Editing a nanobody against a Fido domain-containing protein

The target, a Fido domain-containing protein from an Actinomycetes bacterium: MSSDPRIRYIDIEDIASLIAHLGIGPIRDVGLIESSLHRPRAVVFGMETYPDLLEKAAALLHSLARNHALFDGNKRIAWASMVLFLRLNGLRVRANTLENLEFMLECARGDLELEQITDWLREHSDPVA

The starting nanobody: QVQLQESGGGLVQAGGSLRLSCAASGRTSYIKIMAWFRQTPGKEREFVAAIHWRSGKTLYADSVKGRLTISRGNAKNTVSLQMNVLKPDDTAVYYCAAYWRADTTGRYYWGQGTQVTVSS

Predicted starting complex, target first:
Amino acid sequence: MSSDPRIRYIDIEDIASLIAHLGIGPIRDVGLIESSLHRPRAVVFGMETYPDLLEKAAALLHSLARNHALFDGNKRIAWASMVLFLRLNGLRVRANTLENLEFMLECARGDLELEQITDWLREHSDPVA
Amino acid sequence: QVQLQESGGGLVQAGGSLRLSCAASGRTSYIKIMAWFRQTPGKEREFVAAIHWRSGKTLYADSVKGRLTISRGNAKNTVSLQMNVLKPDDTAVYYCAAYWRADTTGRYYWGQGTQVTVSS
């Protein structure tokens, strides 16, 4: 019988740790951070808005990459948060430096819709053994 | 911005069937969930059914399970509510609703409603 996955979510303490580790920030708008952290678990009409794990990761990434919550390092916090979220849930991201850079630039520019971000993650994520 | 238009309401006898439709227009690519609610005079709107747009997952109020079915319609950007074995208690104005979410703003959109009347 397959285990029932209980999703592990990023919290504000994780964001603070990532900011300190990466030497980015400071936080410009804490409300935007909280909004981004909540987005993957949003429930409306009794239904999860983003039911799939990779969709949740994409929603987190998309929000942080675009909402300008930090004075500096918005792309980096978005990437790091998404990677940490996937790792907490048994997945690792596999991409080289050029693939990562182009992908994050497209996300930050708003060139990718959520579905495209999800598809990219599907192609670049593997189970952690 | 999204506009929702319901159709298919009317008068039907108890035990009968009716199919409601809701067409969405405007910036529909950001619709995440569509739902049906109903309201009788003097009461709050009651949840009936919802469908997650991309996955097709559905949710129903206990009072309508097994009798009402929400599904995507045949036409683009439509949702339907198939209503079977109708009871007088199902008499209400039925509203289509959508949860719409772009980057930073989630919004709720509502249709104007369509009357369903179930006679004894």

The site combined a target loop, running from Val44 to Pro51, with helical residues including Arg39, Glu55, His62, Ser63, Arg66 and Glu115. The loop offered the greasy side chains of Val44, Phe45 and Met47, while the helices presented mostly polar and charged groups. Both chains are numbered sequentially, without an antibody numbering scheme. All structures and binding effects described here were computed, not measured.

Each candidate was made from the best design so far, called the template, and compared with it. The residues being edited always belonged to the nanobody.

The first candidate combined Lys32Arg, His52Asn and Arg101His, and was predicted to bind more tightly than the starting design. In CDR1, Arg32 extended the lysine's contact with target Thr49 to Tyr50 and Leu114, though it lay near the like charge of target Arg39. In CDR2, Asn52 gave up the histidine's packing but hydrogen-bonded to the target backbone at Glu48 as well as Thr49. In CDR3, His101 replaced a positive charge beside target Arg39 and made a backbone hydrogen bond to it. Better polar pairing may have helped, but no edit could be credited alone. All three entered the template.

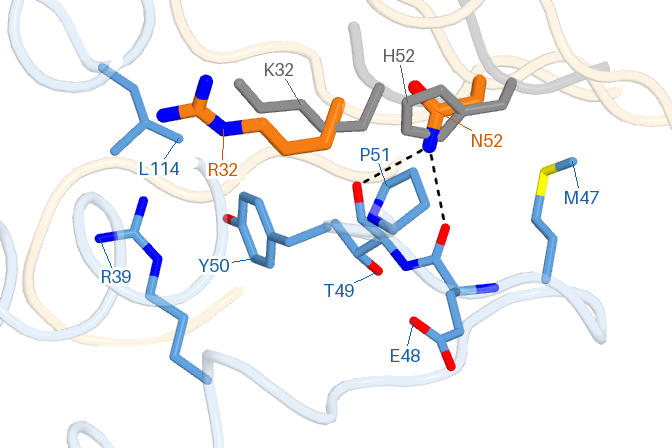
His52Asn and Lys32Arg near target Arg39, Thr49 and Tyr50, with old side chains gray, new ones orange and target residues blue. Dashes in these pictures mark polar contacts in a single prediction; some don't hold up in repeat predictions, and the text doesn't count them.

With Arg32Tyr, Ile33Met and Ala102Tyr, the second candidate was expected to be a much weaker binder. Tyr32 touched the same target residues as the arginine, but Met33 lost the isoleucine's contact with target Thr49. Tyr102 found no steady partner where alanine had made backbone hydrogen bonds to target Arg39 and His62, and the neighboring His101 also let go of Arg39. The bulky ring may have displaced this stretch of CDR3. The template stayed as it was.

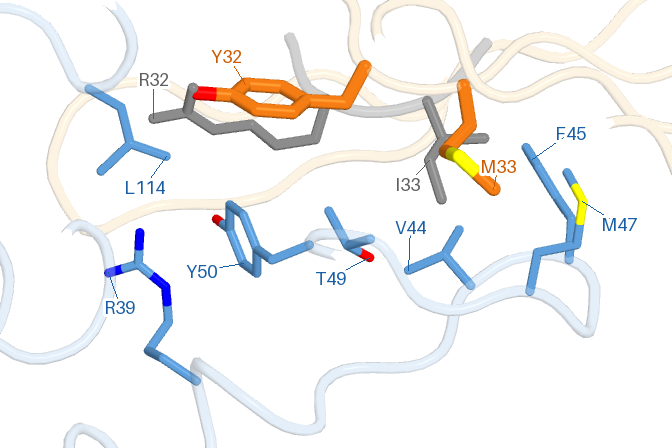
Ile33Met and Arg32Tyr beside target Val44, Phe45, Met47, Thr49 and Tyr50.

The third candidate carried Ile33Asp, Thr105Pro and Tyr108Phe, and its predicted binding was weaker. Asp33 gained a hydrogen bond to target Thr49 but lost Met47, and it put a carboxylate against target Val44 and Phe45. Shielding a charge from water is costly, which could explain the result. In CDR3, position 105 had no steady contact before or after, and Phe108 kept the tyrosine's contacts with those same two hydrophobic residues. None of the edits was kept.

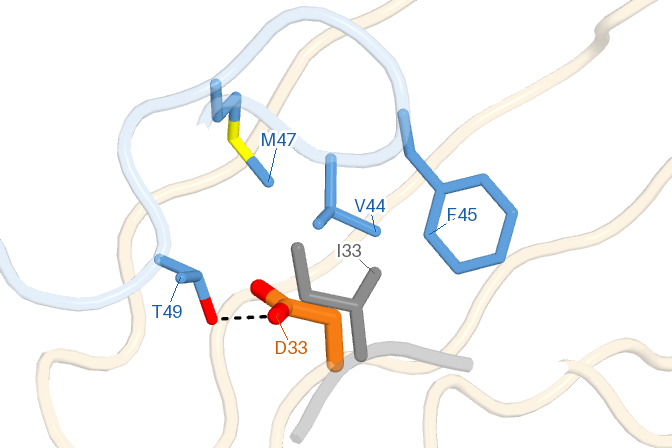
Ile33Asp among target Val44, Phe45, Met47 and Thr49.

Ala102Pro alone made the fourth candidate, which was predicted to bind more weakly and was set aside. The backbone hydrogen bond to target Arg39 survived, while the one to His62 disappeared. Proline restricts the backbone and has no amide hydrogen to donate, so it may have fitted poorly into CDR3 as the loop then stood.

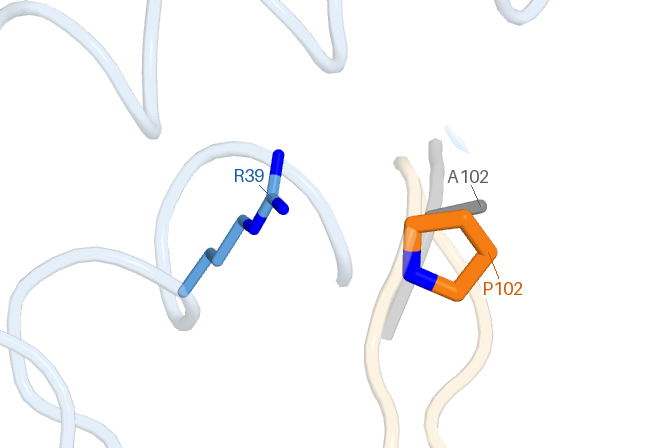
Ala102Pro next to target Arg39.

The fifth candidate joined Ala102Pro with Asp103Gly and Gly106Ala, and was expected to be a stronger binder. Pro102 lost the alanine's hydrogen bonds and only grazed target His62 and Arg66. Gly103 gave up the aspartate's salt bridge to target Arg66 and made a backbone hydrogen bond to Ser63, while position 106 remained without a steady contact. Since the proline alone had been unfavorable, one or both of its companions mattered. Glycine's flexibility perhaps let the backbone settle against the helix beside a rigid proline. This candidate became the template.

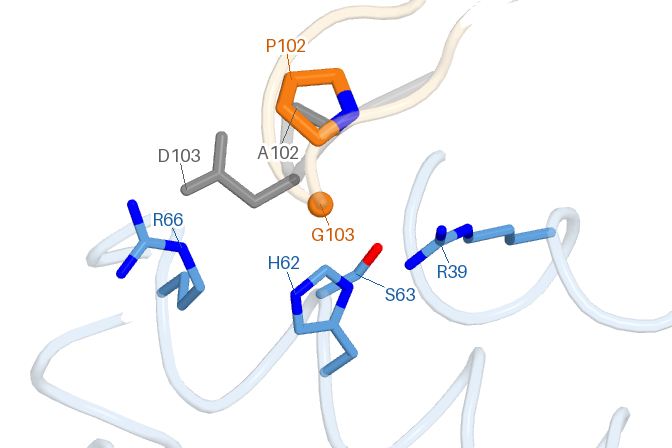
Asp103Gly and Ala102Pro with target Arg39, His62, Ser63 and Arg66.

Ala35Leu, Ile51Met and Gly103Arg gave a sixth candidate predicted to bind far more weakly. It could not be placed reliably on the target, so only the old contacts offered clues. Ala35 had rested against target Phe45, and Ile51 had just brushed Met47. Leucine may have crowded the phenylalanine, or arginine may have been too large and too positive near target Arg66. The edits were dropped.

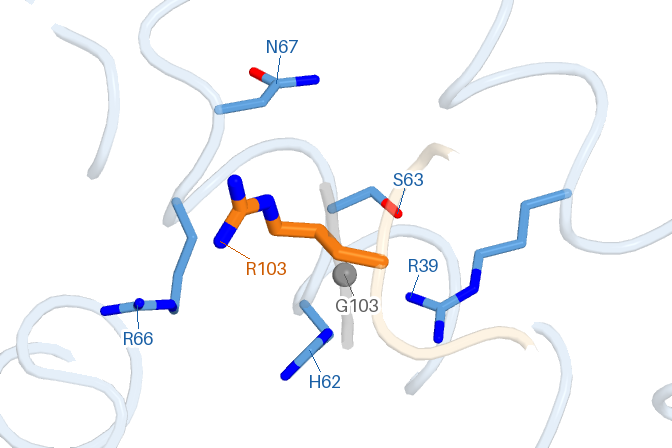
Gly103Arg in the vicinity of target Arg39, His62, Ser63 and Arg66.

The seventh candidate, with Ile33Gly, Gly103Asp and Tyr108Ala, was expected to be a much weaker binder and was discarded. No dependable arrangement of the complex emerged. Ile33 and Tyr108 had both covered target Val44 and Phase-neighboring Phe45, so shrinking them together probably stripped away much of the hydrophobic contact. The effect of restoring aspartate where glycine had bonded to target Ser63 could not be separated out.

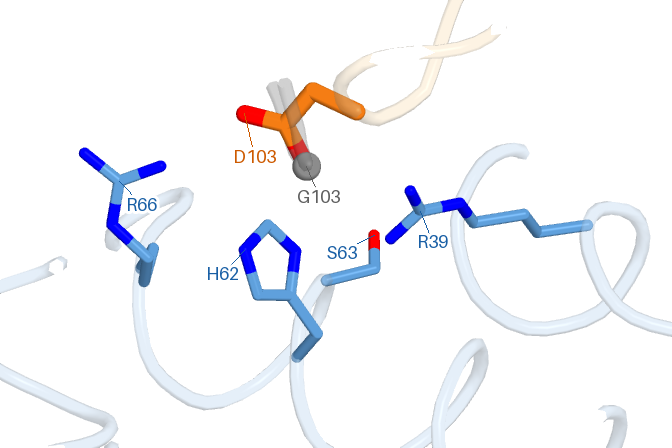
Gly103Asp near target His62, Ser63 and Arg66.

For the eighth candidate, Ser29Lys, Ala50Phe and Lys57Ile, the prediction was far weaker binding. Its position on the target was uncertain. In the template, Ser29 of CDR1 had hydrogen-bonded to target Glu113, while in CDR2 Ala50 had lain against target Met47 and Lys57 had scarcely reached it. A phenyl ring might have filled the space that the methionine needed. The template was retained.

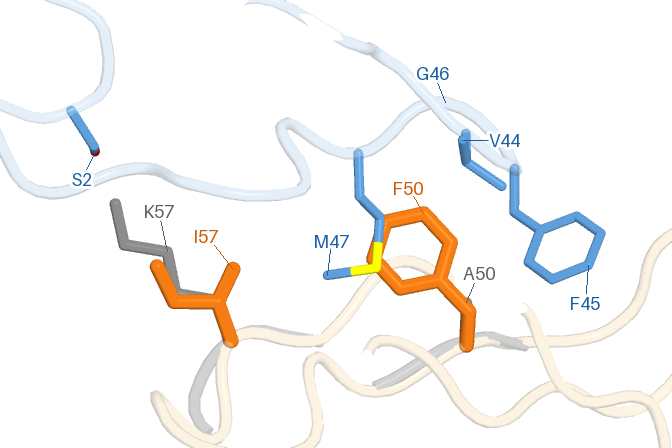
Lys57Ile and Ala50Phe, laid onto the earlier design's pose, beside target Phe45, Gly46 and Met47.

The ninth candidate changed CDR3 through Tyr99Trp, Gly103Arg and Thr104Ile, and was predicted to bind much more weakly. The modelling gave no trustworthy complex. Tyr99 had touched target Val44 and Thr49, Gly103 had bonded to Ser63, and Thr104 had sat against Arg66 and Asn67. Added bulk may have kept the loop from fitting, and isoleucine also removed a hydroxyl beside polar partners. Nothing was carried forward.

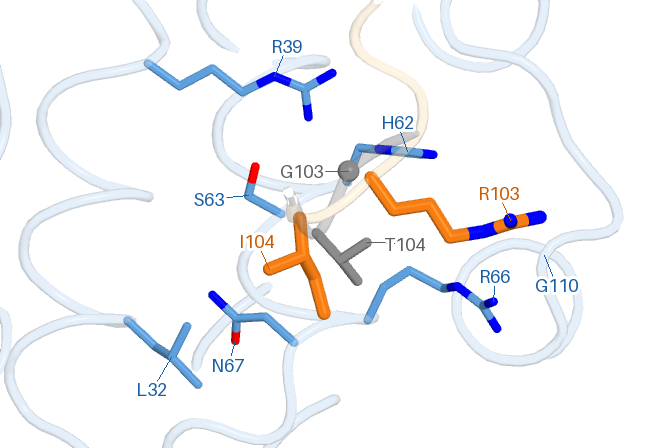
Gly103Arg and Thr104Ile near target His62, Ser63, Arg66 and Asn67.

Thr58Val, Tyr99His and Tyr108Gly made up the tenth candidate, expected to be a far weaker binder. Position 58 in CDR2 stayed at the fringe of target Met47. His99 held on to target Val44 but lost Thr49, and Gly108 lost the tyrosine's contacts with Val44 and Phase-adjacent Phe45. Reduced aromatic cover over the target loop was the likeliest cause, and the template stood.

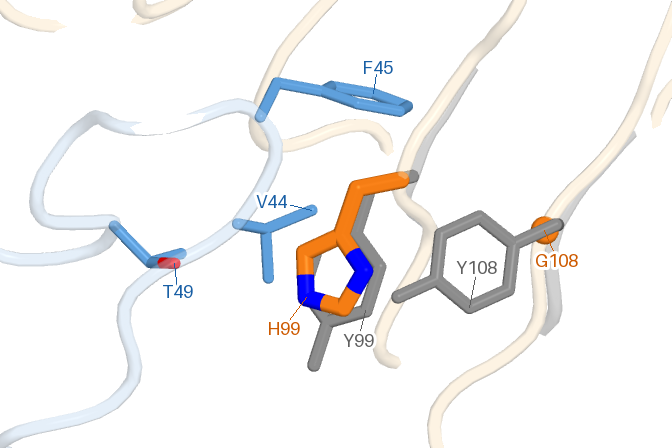
Tyr99His and Tyr108Gly beside target Val44, Phe45 and Thr49.

The eleventh candidate brought Asn52Asp, Arg54Ser and Tyr108Arg, and its predicted binding was much weaker. The nanobody's Asp52 lost the asparagine's hydrogen bonds to the backbone of target Glu48 and Thr49, plausibly because a carboxylate cannot donate to backbone carbonyls. Ser54 lost the arginine's contact with target Glu115, and Arg108 only skimmed target Val44 and Phe45. A new salt bridge from the nanobody's Arg32 to target Glu55 apparently did not compensate. These edits were left behind.

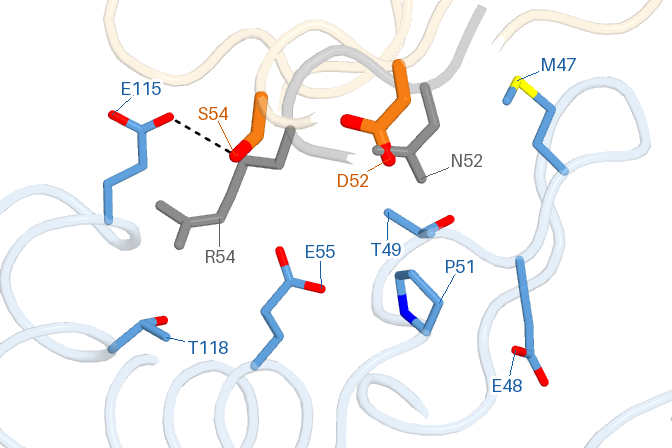
Asn52Asp and Arg54Ser with target Glu48, Thr49, Glu55 and Glu115.

With Arg54Ser, Ser55Phe and Gly103Ser, the twelfth candidate was predicted to bind far more weakly and was not adopted. Ser54 traded contact with target Glu115 for a hydrogen bond to Glu55. Phe55 met target Asp52 and Glu55, where serine had made no steady contact. Ser103 kept the backbone bond to target Ser63 and added contact with Arg66. These contacts did not readily explain so large a decline, although an acidic patch may have been ill served by losing an arginine and gaining a greasy ring.

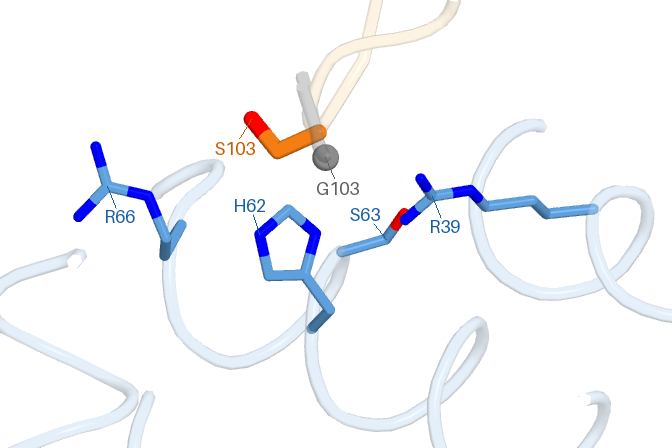
Gly103Ser near target His62, Ser63 and Arg66.

The thirteenth candidate, Arg32Tyr with Ala50Met and Gly103Thr, was expected to be a much weaker binder. No binding mode could be assigned with confidence. Arg32 had touched target Thr49, Tyr50 and Leu114, while the small Ala50 and Gly103 had met Met47 and Ser63 respectively. Crowding at either small position was a possible cause. The template was unchanged.

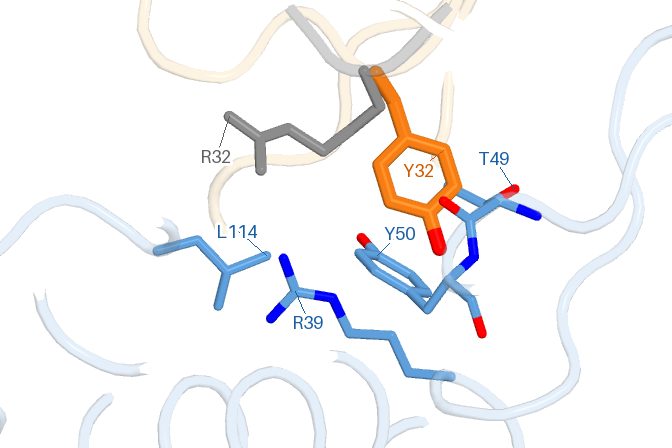
Arg32Tyr, laid onto the earlier design's pose, near target Arg39, Thr49, Tyr50 and Leu114.

The single edit Arg32Asp gave the fourteenth candidate, which was predicted to bind more tightly. The shorter aspartate lost target Leu114, kept Thr49 and Tyr50, and added a hydrogen bond to Tyr50. Elsewhere, the nanobody's Tyr30 came against target His62 and hydrogen-bonded to the backbone of Gly110, and its Pro102 gained a backbone bond to target Arg66. A short hydrogen-bond acceptor seemed to let both CDR1 and CDR3 seat better. Asp32 joined the template.

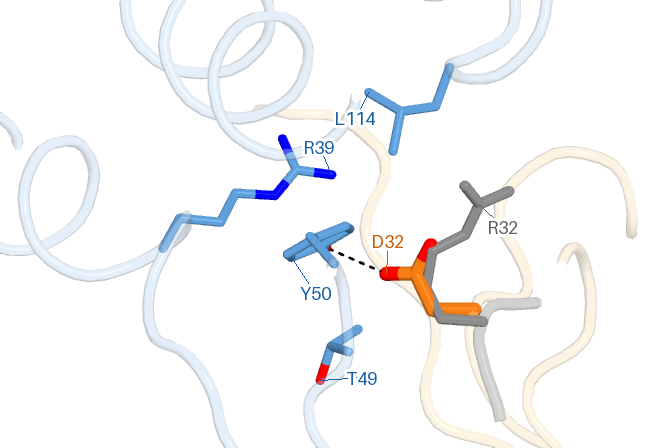
Arg32Asp with target Arg39, Thr49, Tyr50 and Leu114.

Ile33Pro, Lys57Gly and Tyr99Lys formed the fifteenth candidate, expected to be a far weaker binder. It lacked a credible placement on the target. Lys57 had been marginal, but Ile33 had spanned target Val44, Phe45, Met47 and Thr49, and Tyr99 had shared Val44 and Thr49. Proline may have distorted CDR1, while lysine brought charge toward a hydrophobic surface. The edits were discarded.

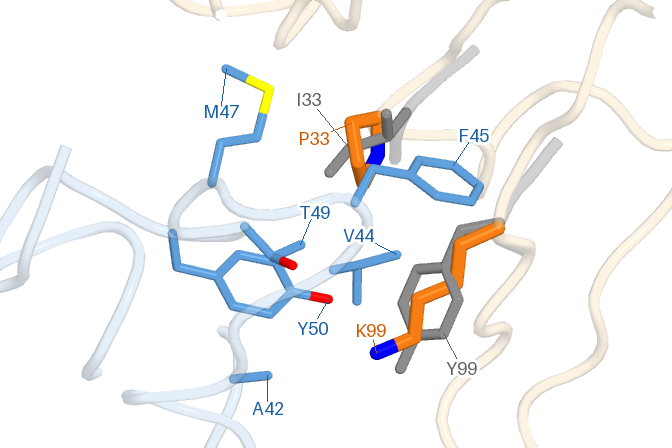
Ile33Pro and Tyr99Lys beside target Val44, Phe45, Met47 and Thr49.

The sixteenth candidate carried only Gly103Asn and was predicted to bind more weakly. Asn103 kept the backbone bond to target Ser63 and touched Arg66. However, the nanobody's Pro102 and Thr104 lost their interactions with that arginine, and its Tyr30 lost the bond to target Gly110. This isolated edit suggested that a side chain here gained its own contact at its neighbors' expense. Glycine stayed.

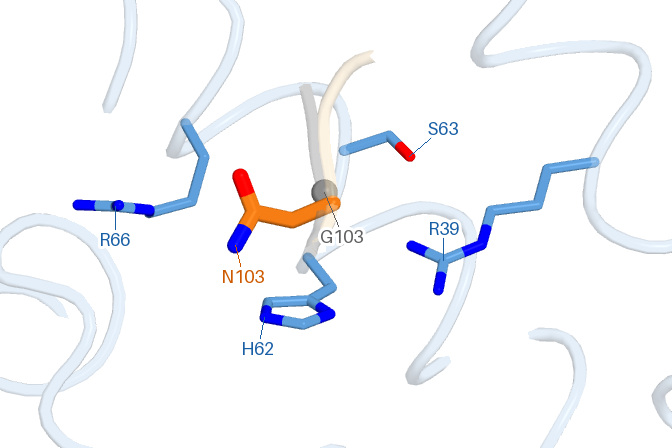
Gly103Asn near target His62, Ser63 and Arg66.

Asp32Arg, Pro102Ser and Gly103Asp produced the seventeenth candidate, expected to be a weaker binder. Arg32 lost the hydrogen bond to target Tyr50 and lay near the positive Arg39. Ser102 bonded through the backbone to target Arg39 in place of His62 and Arg66. Asp103 kept the bond to target Ser63 and restored the salt bridge to Arg66, but the nanobody's Ser29 and Tyr30 lost their contacts with target Glu113, His62 and Gly110. The salt bridge apparently could not offset a looser CDR1, and the template remained.

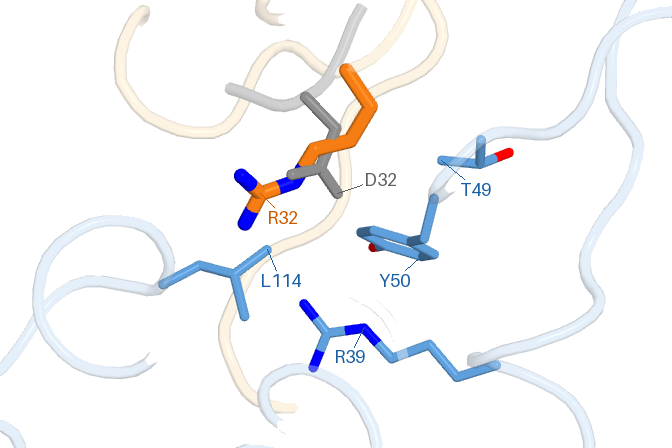
Asp32Arg with target Arg39, Thr49, Tyr50 and Leu114.

The best design overall was the fourteenth candidate: QVQLQESGGGLVQAGGSLRLSCAASGRTSYIDIMAWFRQTPGKEREFVAAINWRSGKTLYADSVKGRLTISRGNAKNTVSLQMNVLKPDDTAVYYCAAYWHPGTTARYYWGQGTQVTVSS

It differed from the start by Lys32Asp, His52Asn, Arg101His, Ala102Pro, Asp103Gly and Gly106Ala. It was predicted to bind far more tightly than the starting nanobody, with a confidently modelled interface.

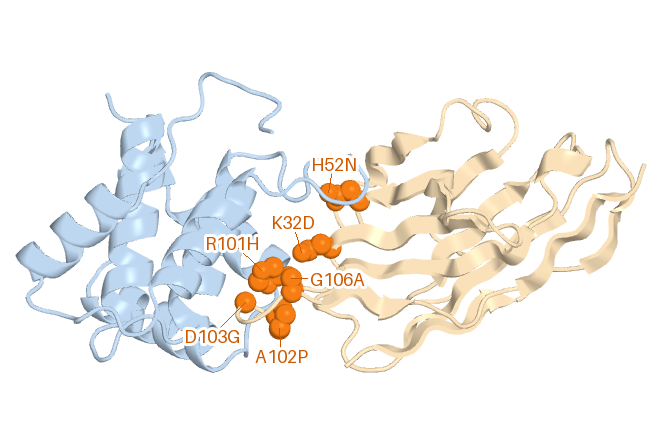
The whole final complex, with the target pale blue, the nanobody pale orange and side chains that differ from the start as orange spheres.

Against target Val44, Phe45 and Met47, the predictions favored hydrophobic cover from the nanobody's Ile33, Phe37, Leu59, Tyr99 and Tyr108, with small alanines at 35 and 50. Around that core, they favored a short acceptor at 32 for target Tyr50, asparagine at 52 for the Thr49 backbone, and arginine at 54 for Glu55 and Glu115, with the nanobody's Tyr30 reaching target His62 and Gly110. In CDR3, they favored histidine at 101 beside target Arg39, then proline paired with glycine at 102 and 103, bonding through the backbone to target His62, Ser63 and Arg66.

The predictions argued against charged or tiny residues over the hydrophobic loop, bulk at 35 or 50, and a side chain at 103, even one offering a salt bridge. Most of these warnings came from combined edits. The clearest single-edit preferences were aspartate over arginine at 32 and glycine over asparagine at 103.